The target is ribosome-binding factor A from Candidatus Taylorbacteria, possibly a single domain of it.

Target sequence: MNSKVEETKKKNDKIAAIVSVAASEFFKRESDRTSMITVTRTEIKDRSKKALIYITVFPEDKEETALSFTKRKRTELHNYLINETGLVMVPFVDIEIDIGEKNRQKIEAIKLDIK

Starting nanobody, numbered sequentially along the chain: QVQLQESGGGLVQAGDSLRLSCAASGRTFNTQAMGWFRQAPGKEREFVAGITLRDGSTHYADFVKGRFTISRDNVKNTVYLQMNSLKPEDTAVYYCAASYYEDNLEYAEQYAYWGQGTQVTVSS

Folding the sequences together gives this model.
């Protein structure tokens, strides 16, 4: 059994949770109210040096604009993480659309409209 | 964590050339791009040129029209802006900036570190 791998995963899961919560708060504060940006998950990469934040956007036709907005705010978000979390080593962030969650949401919408 | 120092500004005549330098020091290992911005009195700060540090890709504002060239010297951790065919409209404070990211180089909010600026004045 490789307990060091399990320890690293648990540490990364804690960091991912902290980043997800903080990013959600940050995007809520910075929103221009034309779209709803939801942080769905965060993936820790490069030995905890990078954090990939996945989002969904509603309505979908605002997705490109919202993604561009969040990417322009990456430096401000990094500074927010430094100032607002207890993380010792703050990862550099990037943002992507959560394609998996986007597809799951579309399937659920079809199921709910099952006439 | 990163300090940027511009140099090379001054007063020149229209049609002259001028070379700006930006020396980077401190913890530069996370820096992925550098750029030049300018601000004339009463105007917003505007993008001039940017360069990615990984592959040296360059990006220019439309008004540059081939008159300016951004380049770098990896040994000296220095980025240059060669400005040719200067016009009075180029009169501004020129700022060097550094970014953690290789994209969106035209957006000032991308840049985490800024120099103090160097004045360029182009007389008729």
């Amino acid at each position: 059994m490789n307990s060091k791998v399990e320890e690293t995963k648990k540490k990364n899961d804690k960091i991912a949770a902290i980043v997800s919560v903080a990013a959600s708060e940050f995007f809520k504060r910075e929103s221009d109210r034309t779209s709803m940006i939801t942080v769905t998950r965060t993936e820790i990469k490069d030995r905890s040096k990078k954090a990939l934040i996945y989002i969904t956007v509603f309505p979908e036709d605002k997705e490109e604009t919202a993604l561009s907005f969040t990417k322009r705010k990456r430096t401000e978000l990094h500074n927010y993480l430094i100032n607002e979390t207890g993380l010792v080593m703050v990862p550099f962030v990037d943002i992507e659309i959560d394609i998996g969650e986007k597809n799951r949401q579309k399937i659920e919408a079809i199921k709910l409209d099952i006439k | 964590q990163v300090q940027l120092q511009e140099s090379g500004g001054g007063l020149v005549q229209a049609g002259d050339s001028l070379r700006l330098s930006c020396a980077a020091s401190g913890r530069t290992f996370n820096t992925q791009a550098m750029g030049w911005f300018r601000q004339a009195p009463g105007k917003e700060r505007e993008f001039v040129a940017g360069i990615t540090l990984r592959d040296g890709s360059t990006h220019y504002a439309d008004f540059v029209k081939g008159r300016f060239t951004i380049s770098r010297d990896n040994v000296k951790n220095t980025v240059y802006l060669q400005m040719n065919s200067l016009k009075p409209e180029d009169t501004a404070v020129y700022y060097c900036a550094a970014s953690y990211y290789e994209d969106n180089l035209e957006y000032a909010e991308q840049y985490a570190y800024w120099g103090q600026g160097t004045q360029v004045t182009v007389s008729s």

All the structures and binding effects here are predictions rather than measurements, and they may be mistaken.

We begin with two mutations in the binder's CDR3 loop, tyrosine 107 to aspartate and tyrosine 111 to valine. Predicted binding is sharply reduced. In the starting design, Tyr107 rests against the target's Arg72, while Tyr111 only grazes its Thr75. The variant has no reliable pose, so we cannot read its contacts. Aspartate offers arginine an opposite charge, but perhaps that is no substitute for a broad ring. The starting design remains the incumbent, our best so far.

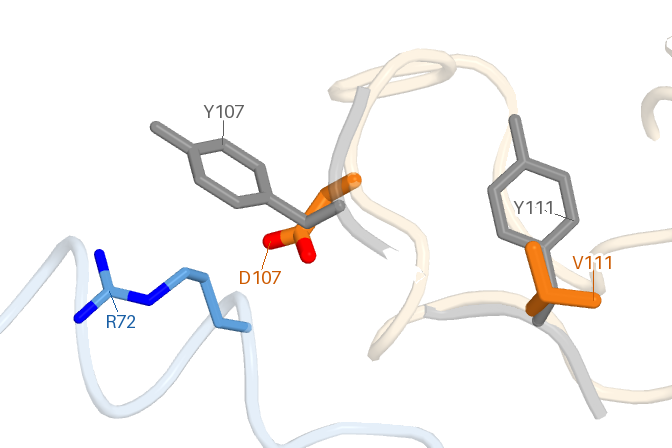
Tyrosine 107 to aspartate and tyrosine 111 to valine near Arg72, with old side chains gray, new ones orange and target residues blue. The close-ups each come from a single predicted structure, whose polar contacts are dashed; the description keeps to bonds found in a majority of the models.

Round two changes tyrosine 100 to phenylalanine and aspartate 103 to alanine, and is computed to be very unfavorable. The binder's Tyr100 lies against the target's Phe92, and Asp103 forms a salt bridge with the target's Arg74. Alanine cannot make that bridge, a plausible reason why no dependable pose emerges.

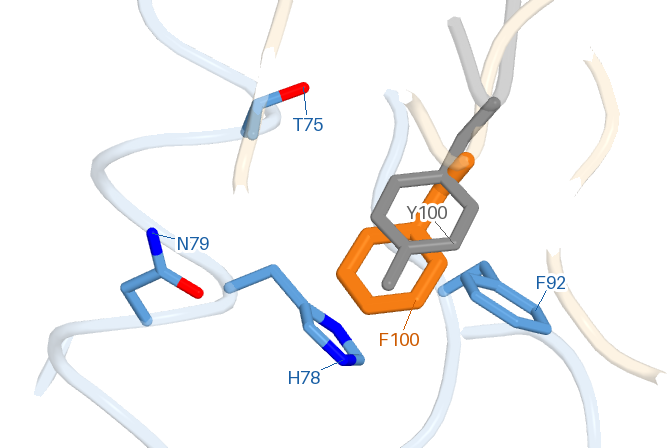
Tyrosine 100 to phenylalanine, with the target's Thr75, His78, Asn79 and Phe92.

Next, tyrosine 100 to phenylalanine is paired with tyrosine 107 to arginine. The calculation strongly disfavors this and cannot place the binder with confidence. Arg107 would bring a positive charge up to the target's Arg72, although the phenylalanine, shared with the previous round, could also be responsible.

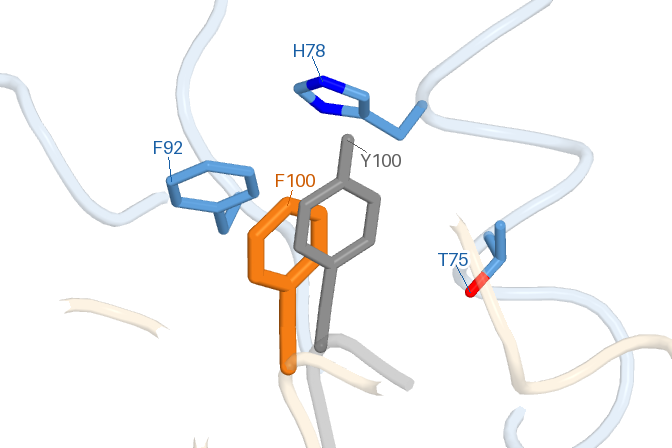
Tyrosine 100 to phenylalanine, beside the target's Thr75, His78 and Phe92.

Now take tyrosine 100 to tryptophan with glutamate 109 to proline. Predicted binding is improved. Trp100 keeps the contact with the target's Phe92, on a strand, and also reaches Thr75 and His78, on a helix. The larger ring system seems suited to spanning the two. Pro109 gives up the glutamate's packing and salt bridge with the target's Arg72, and merely brushes Thr75 and Glu76. However, the binder's Glu106 now pairs with Arg72, which may compensate. We cannot divide the credit, and both mutations enter the incumbent.

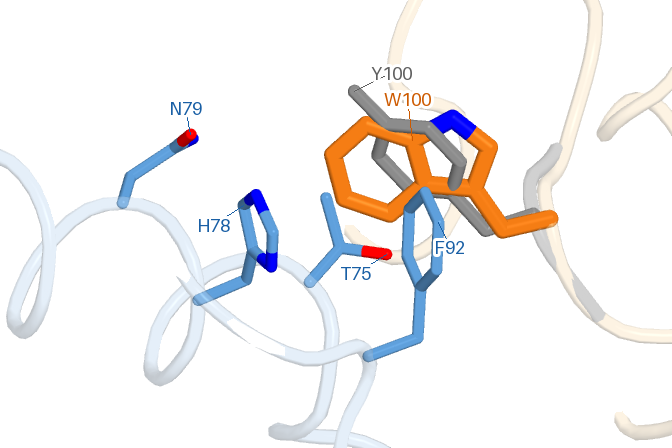
Tyrosine 100 to tryptophan, with the target's Thr75, His78, Asn79 and Phe92.

In round five, tryptophan 100 to valine and aspartate 103 to tyrosine give a far poorer predicted binder, with no trustworthy pose. Valine is probably too short to cover the tryptophan's patch, and tyrosine lacks the charge that pairs with the target's Arg74.

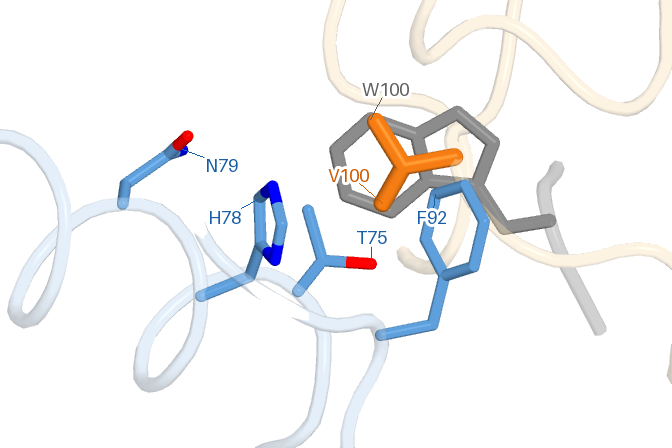
Tryptophan 100 to valine, near the target's Thr75, His78, Asn79 and Phe92.

Asparagine 30 to arginine, in CDR1, comes with tyrosine 101 to aspartate. The pair is predicted to destabilize the complex severely. In the incumbent, Asn30 touches the target's Phe92, while Tyr101 lies against Arg74 and Val93 and hydrogen-bonds to the Val93 backbone. The new pose is uncertain, but putting charges at two packing positions may be costly.

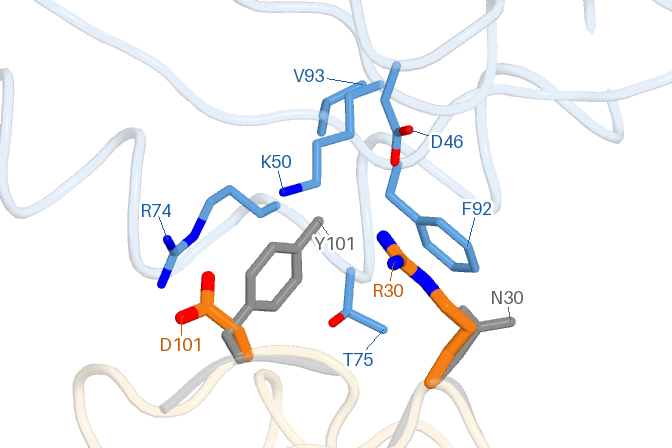
Tyrosine 101 to aspartate and asparagine 30 to arginine, overlaid on the earlier pose near the target's Arg74, Phe92 and Val93.

Round seven, tyrosine 107 to threonine with alanine 112 to tyrosine, is heavily disfavored by the calculation, which settles on no clear pose. The ring against the target's Arg72 is gone again. Ala112 only skims the target's Thr75, and a bulky tyrosine might not fit there.

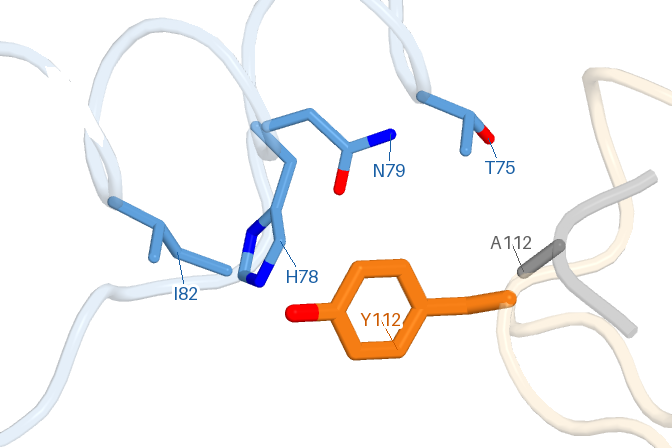
Alanine 112 to tyrosine, with the target's Thr75, His78, Asn79 and Ile82.

Then we have asparagine 104 to isoleucine and glutamine 110 to leucine, a combination computed to be favorable. Asn104 hardly meets the target's Lys71, Arg72 and Arg74, whereas Ile104 sits against the first two. Leu110 loses the glutamine's hydrogen bond to Arg74, gains packing against Arg72 and keeps a backbone hydrogen bond to Thr75. Why put greasy groups beside charged residues? Lysine and arginine carry their charges on long hydrocarbon stems, which nonpolar side chains can cover. That may explain the gain, and both mutations are carried forward.

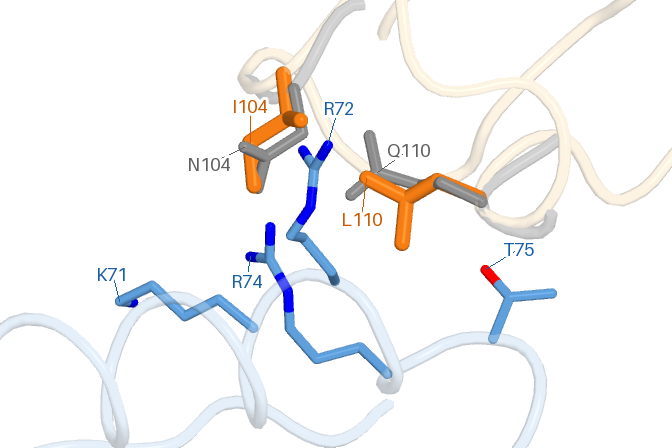
Glutamine 110 to leucine and asparagine 104 to isoleucine, with the target's Lys71, Arg72, Arg74 and Thr75.

Round nine combines aspartate 55 to serine, in CDR2, with tyrosine 101 to phenylalanine, and yields a better predicted binder. Position 55 makes no lasting target contact before or after. Phe101, lacking the hydroxyl, loses the hydrogen bond and packing with the target's Val93, but stays against Arg74 and picks up Thr75. The binder's Leu110 now leans on Arg74 too. Closer packing around that arginine may outweigh the lost bond, though an indirect effect of Ser55 is possible. This becomes the incumbent.

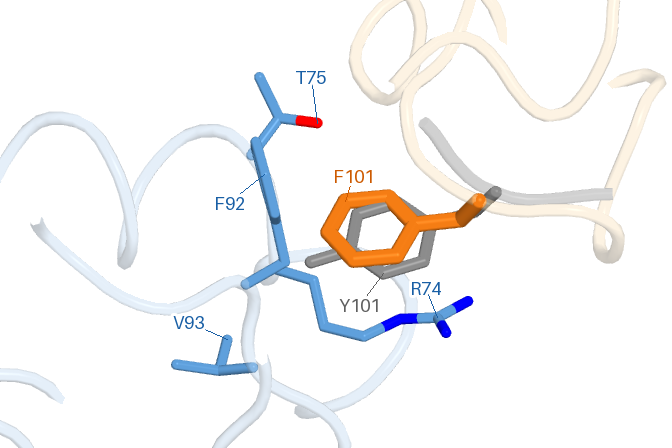
Tyrosine 101 to phenylalanine, with the target's Arg74, Thr75, Phe92 and Val93.

With phenylalanine 101 to glutamine and tyrosine 107 to tryptophan, predicted binding is greatly reduced, and the pose is unresolved. Glutamine removes the ring lying on the target's Arg74 and Thr75. Tryptophan keeps a ring available for Arg72, but we cannot judge it separately.

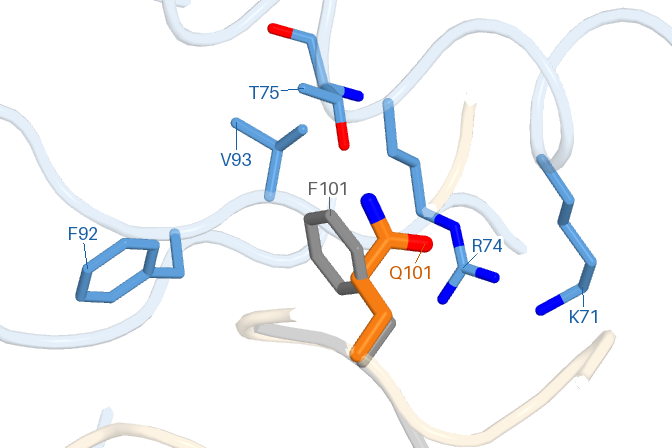
Phenylalanine 101 to glutamine, overlaid on the earlier pose by the target's Arg74 and Thr75.

Phenylalanine 101 to threonine plus aspartate 103 to serine is computed to be highly unfavorable. Both original residues engage the target's Arg74, one by packing and one by charge. Small neutral replacements would supply little of either, and no convincing pose is found.

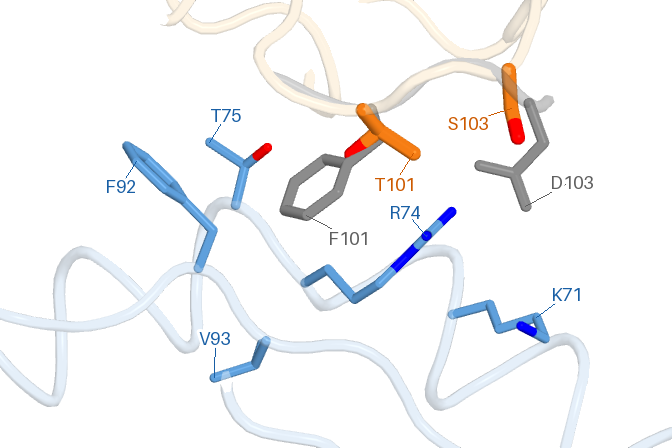
Phenylalanine 101 to threonine and aspartate 103 to serine, superposed on the earlier pose around the target's Arg74.

Round twelve brings tryptophan 100 to methionine and leucine 110 to glutamate. These are predicted to destabilize the complex greatly, leaving its geometry in doubt. Flexible methionine lacks tryptophan's flat face. Glutamate could in principle pair with the target's Arg72 or Arg74, but it sacrifices leucine's nonpolar contact with both.

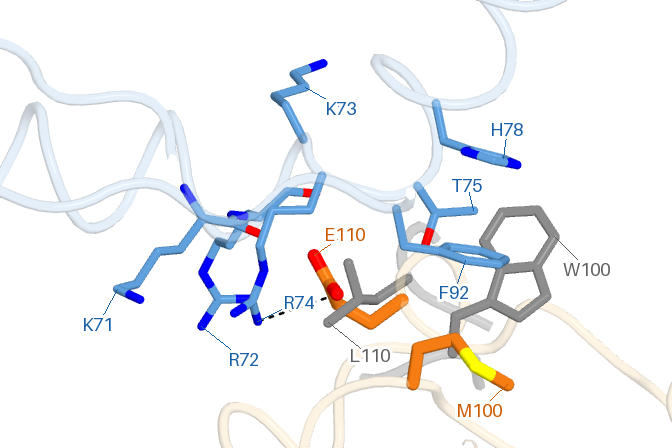
Leucine 110 to glutamate and tryptophan 100 to methionine, with target residues including Arg72, Arg74, His78 and Phe92.

Phenylalanine 101 to glutamine returns, now with proline 109 to histidine, and the calculation strongly disfavors it. Again there is no reliable pose. Since Pro109 scarcely touches the target's Thr75, suspicion falls on the lost ring at 101, though losing proline's rigidity could also matter.

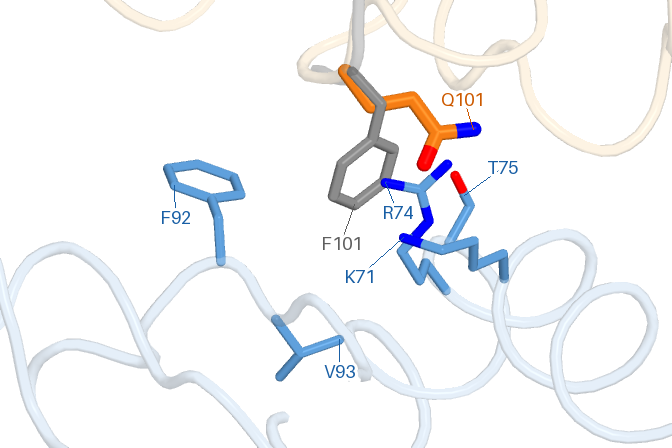
Phenylalanine 101 to glutamine, placed on the earlier pose beside the target's Arg74, Thr75 and Val93.

Asparagine 30 to tryptophan and phenylalanine 101 to glutamate make a much poorer predicted binder, with no firm placement. Tryptophan may crowd the target's Phe92, and glutamate's charge may be poor compensation for a ring against Arg74 and Thr75.

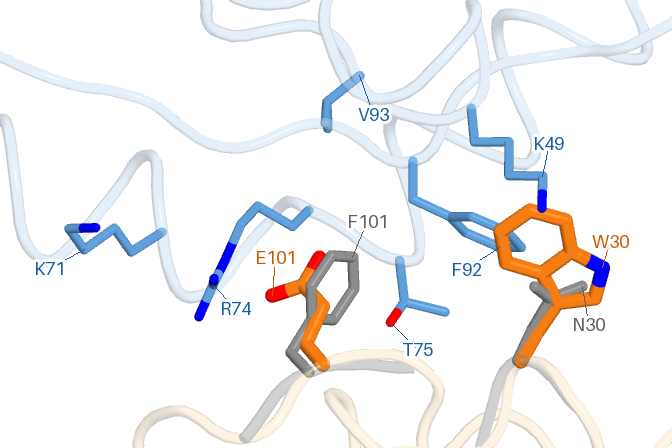
Phenylalanine 101 to glutamate and asparagine 30 to tryptophan, overlaid on the earlier pose near the target's Lys49, Arg74 and Phe92.

For asparagine 30 to leucine with tryptophan 100 to serine, predicted binding is steeply reduced. This alters both binder residues that pack against the target's Phe92. We have no dependable pose, but serine seems much too small to reach across to Thr75 and His78.

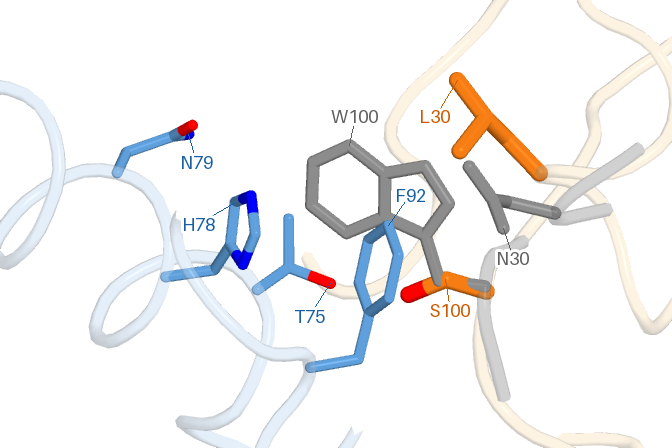
Tryptophan 100 to serine and asparagine 30 to leucine, superposed on the earlier pose by the target's Thr75, His78 and Phe92.

Round sixteen is aspartate 103 to glutamate with alanine 112 to serine. It is computed to be very unfavorable, with no credible pose. The contacts do not readily explain so large an effect from such conservative mutations. The salt bridge to the target's Arg74 may need aspartate's shorter reach, or serine may be unwelcome near Thr75.

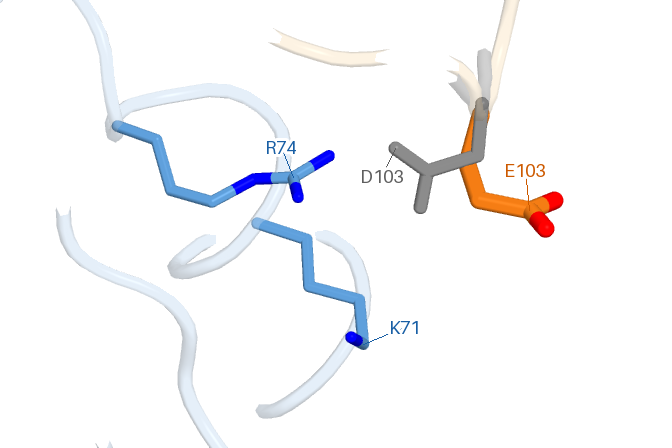
Aspartate 103 to glutamate, overlaid on the earlier pose with the target's Lys71 and Arg74.

Phenylalanine 101 to histidine and leucine 110 to glutamine are heavily disfavored by the calculation. Here we can see the new contacts. His101 still lies against the target's Arg74 and hydrogen-bonds to it, but loses Thr75. Gln110 also bonds to Arg74 and keeps its backbone bond to Thr75, but gives up the packing on both arginines. The added hydrogen bonds apparently do not repay the lost nonpolar contact, perhaps because water already satisfies those polar groups before binding.

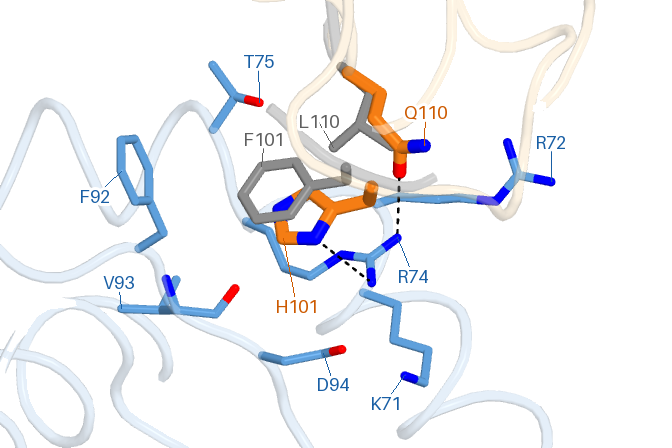
Leucine 110 to glutamine and phenylalanine 101 to histidine, with target residues including Arg72, Arg74 and Thr75.

Phenylalanine 29 to asparagine, together with leucine 110 to tryptophan, is predicted to destabilize the complex badly, and the pose is uncertain. The binder's Phe29 makes only glancing contact with the target's Lys49, but might support the shape of CDR1. Tryptophan may be too large for leucine's place against Arg72 and Arg74.

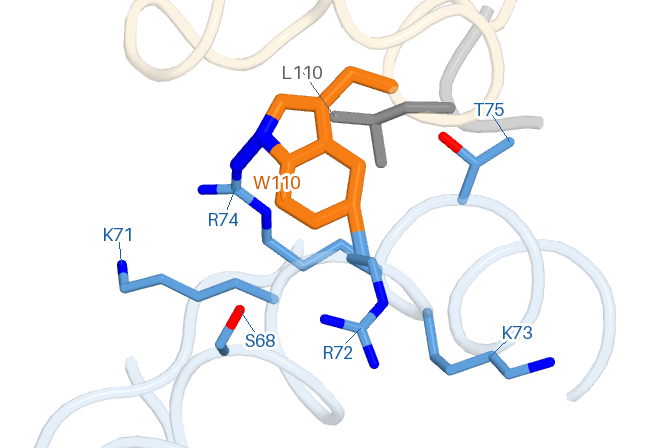
Leucine 110 to tryptophan, among target residues including Arg72, Arg74 and Thr75.

That leaves the design from round nine as the overall best. It carries Ser55, Trp100, Phe101, Ile104, Pro109 and Leu110, has a confidently modelled interface, and is a far better predicted binder than the start.

Final sequence: QVQLQESGGGLVQAGDSLRLSCAASGRTFNTQAMGWFRQAPGKEREFVAGITLRSGSTHYADFVKGRFTISRDNVKNTVYLQMNSLKPEDTAVYYCAASWFEDILEYAPLYAYWGQGTQVTVSS

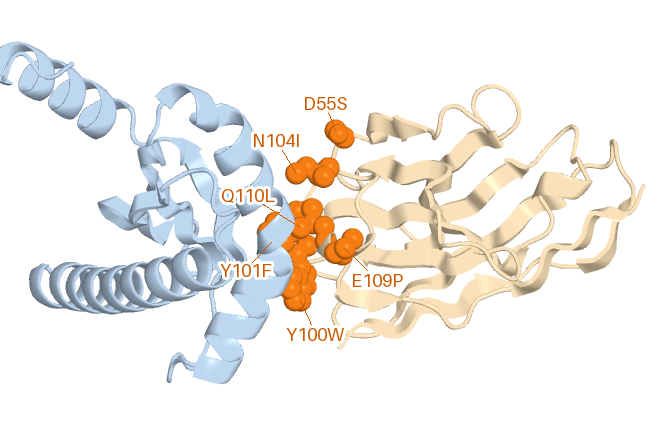
The final complex, with the target pale blue, the binder pale orange and the side chains that differ from the start as orange spheres.

So what does this target want? The predictions favor a CDR3 that covers its helical Lys71, Arg72, Arg74, Thr75 and His78 and reaches the strand residue Phe92. On the binder, that means a large aromatic, tryptophan, at 100, a nonpolar ring at 101, and medium-sized aliphatic side chains at 104 and 110. They also favor keeping Asp103 for the salt bridge to Arg74, Tyr107 against Arg72, Asn30 against Phe92, and the backbone hydrogen bond from 110 to Thr75.

They argue against shrinking position 100, making 101 polar, or giving 110 a polar or very bulky side chain. Because every mutation came with a partner, these individual preferences are inferences. The broad lesson is that this positively charged surface is predicted to reward well-fitted packing around a retained salt bridge, and that trading this packing for extra charges or hydrogen bonds is best avoided.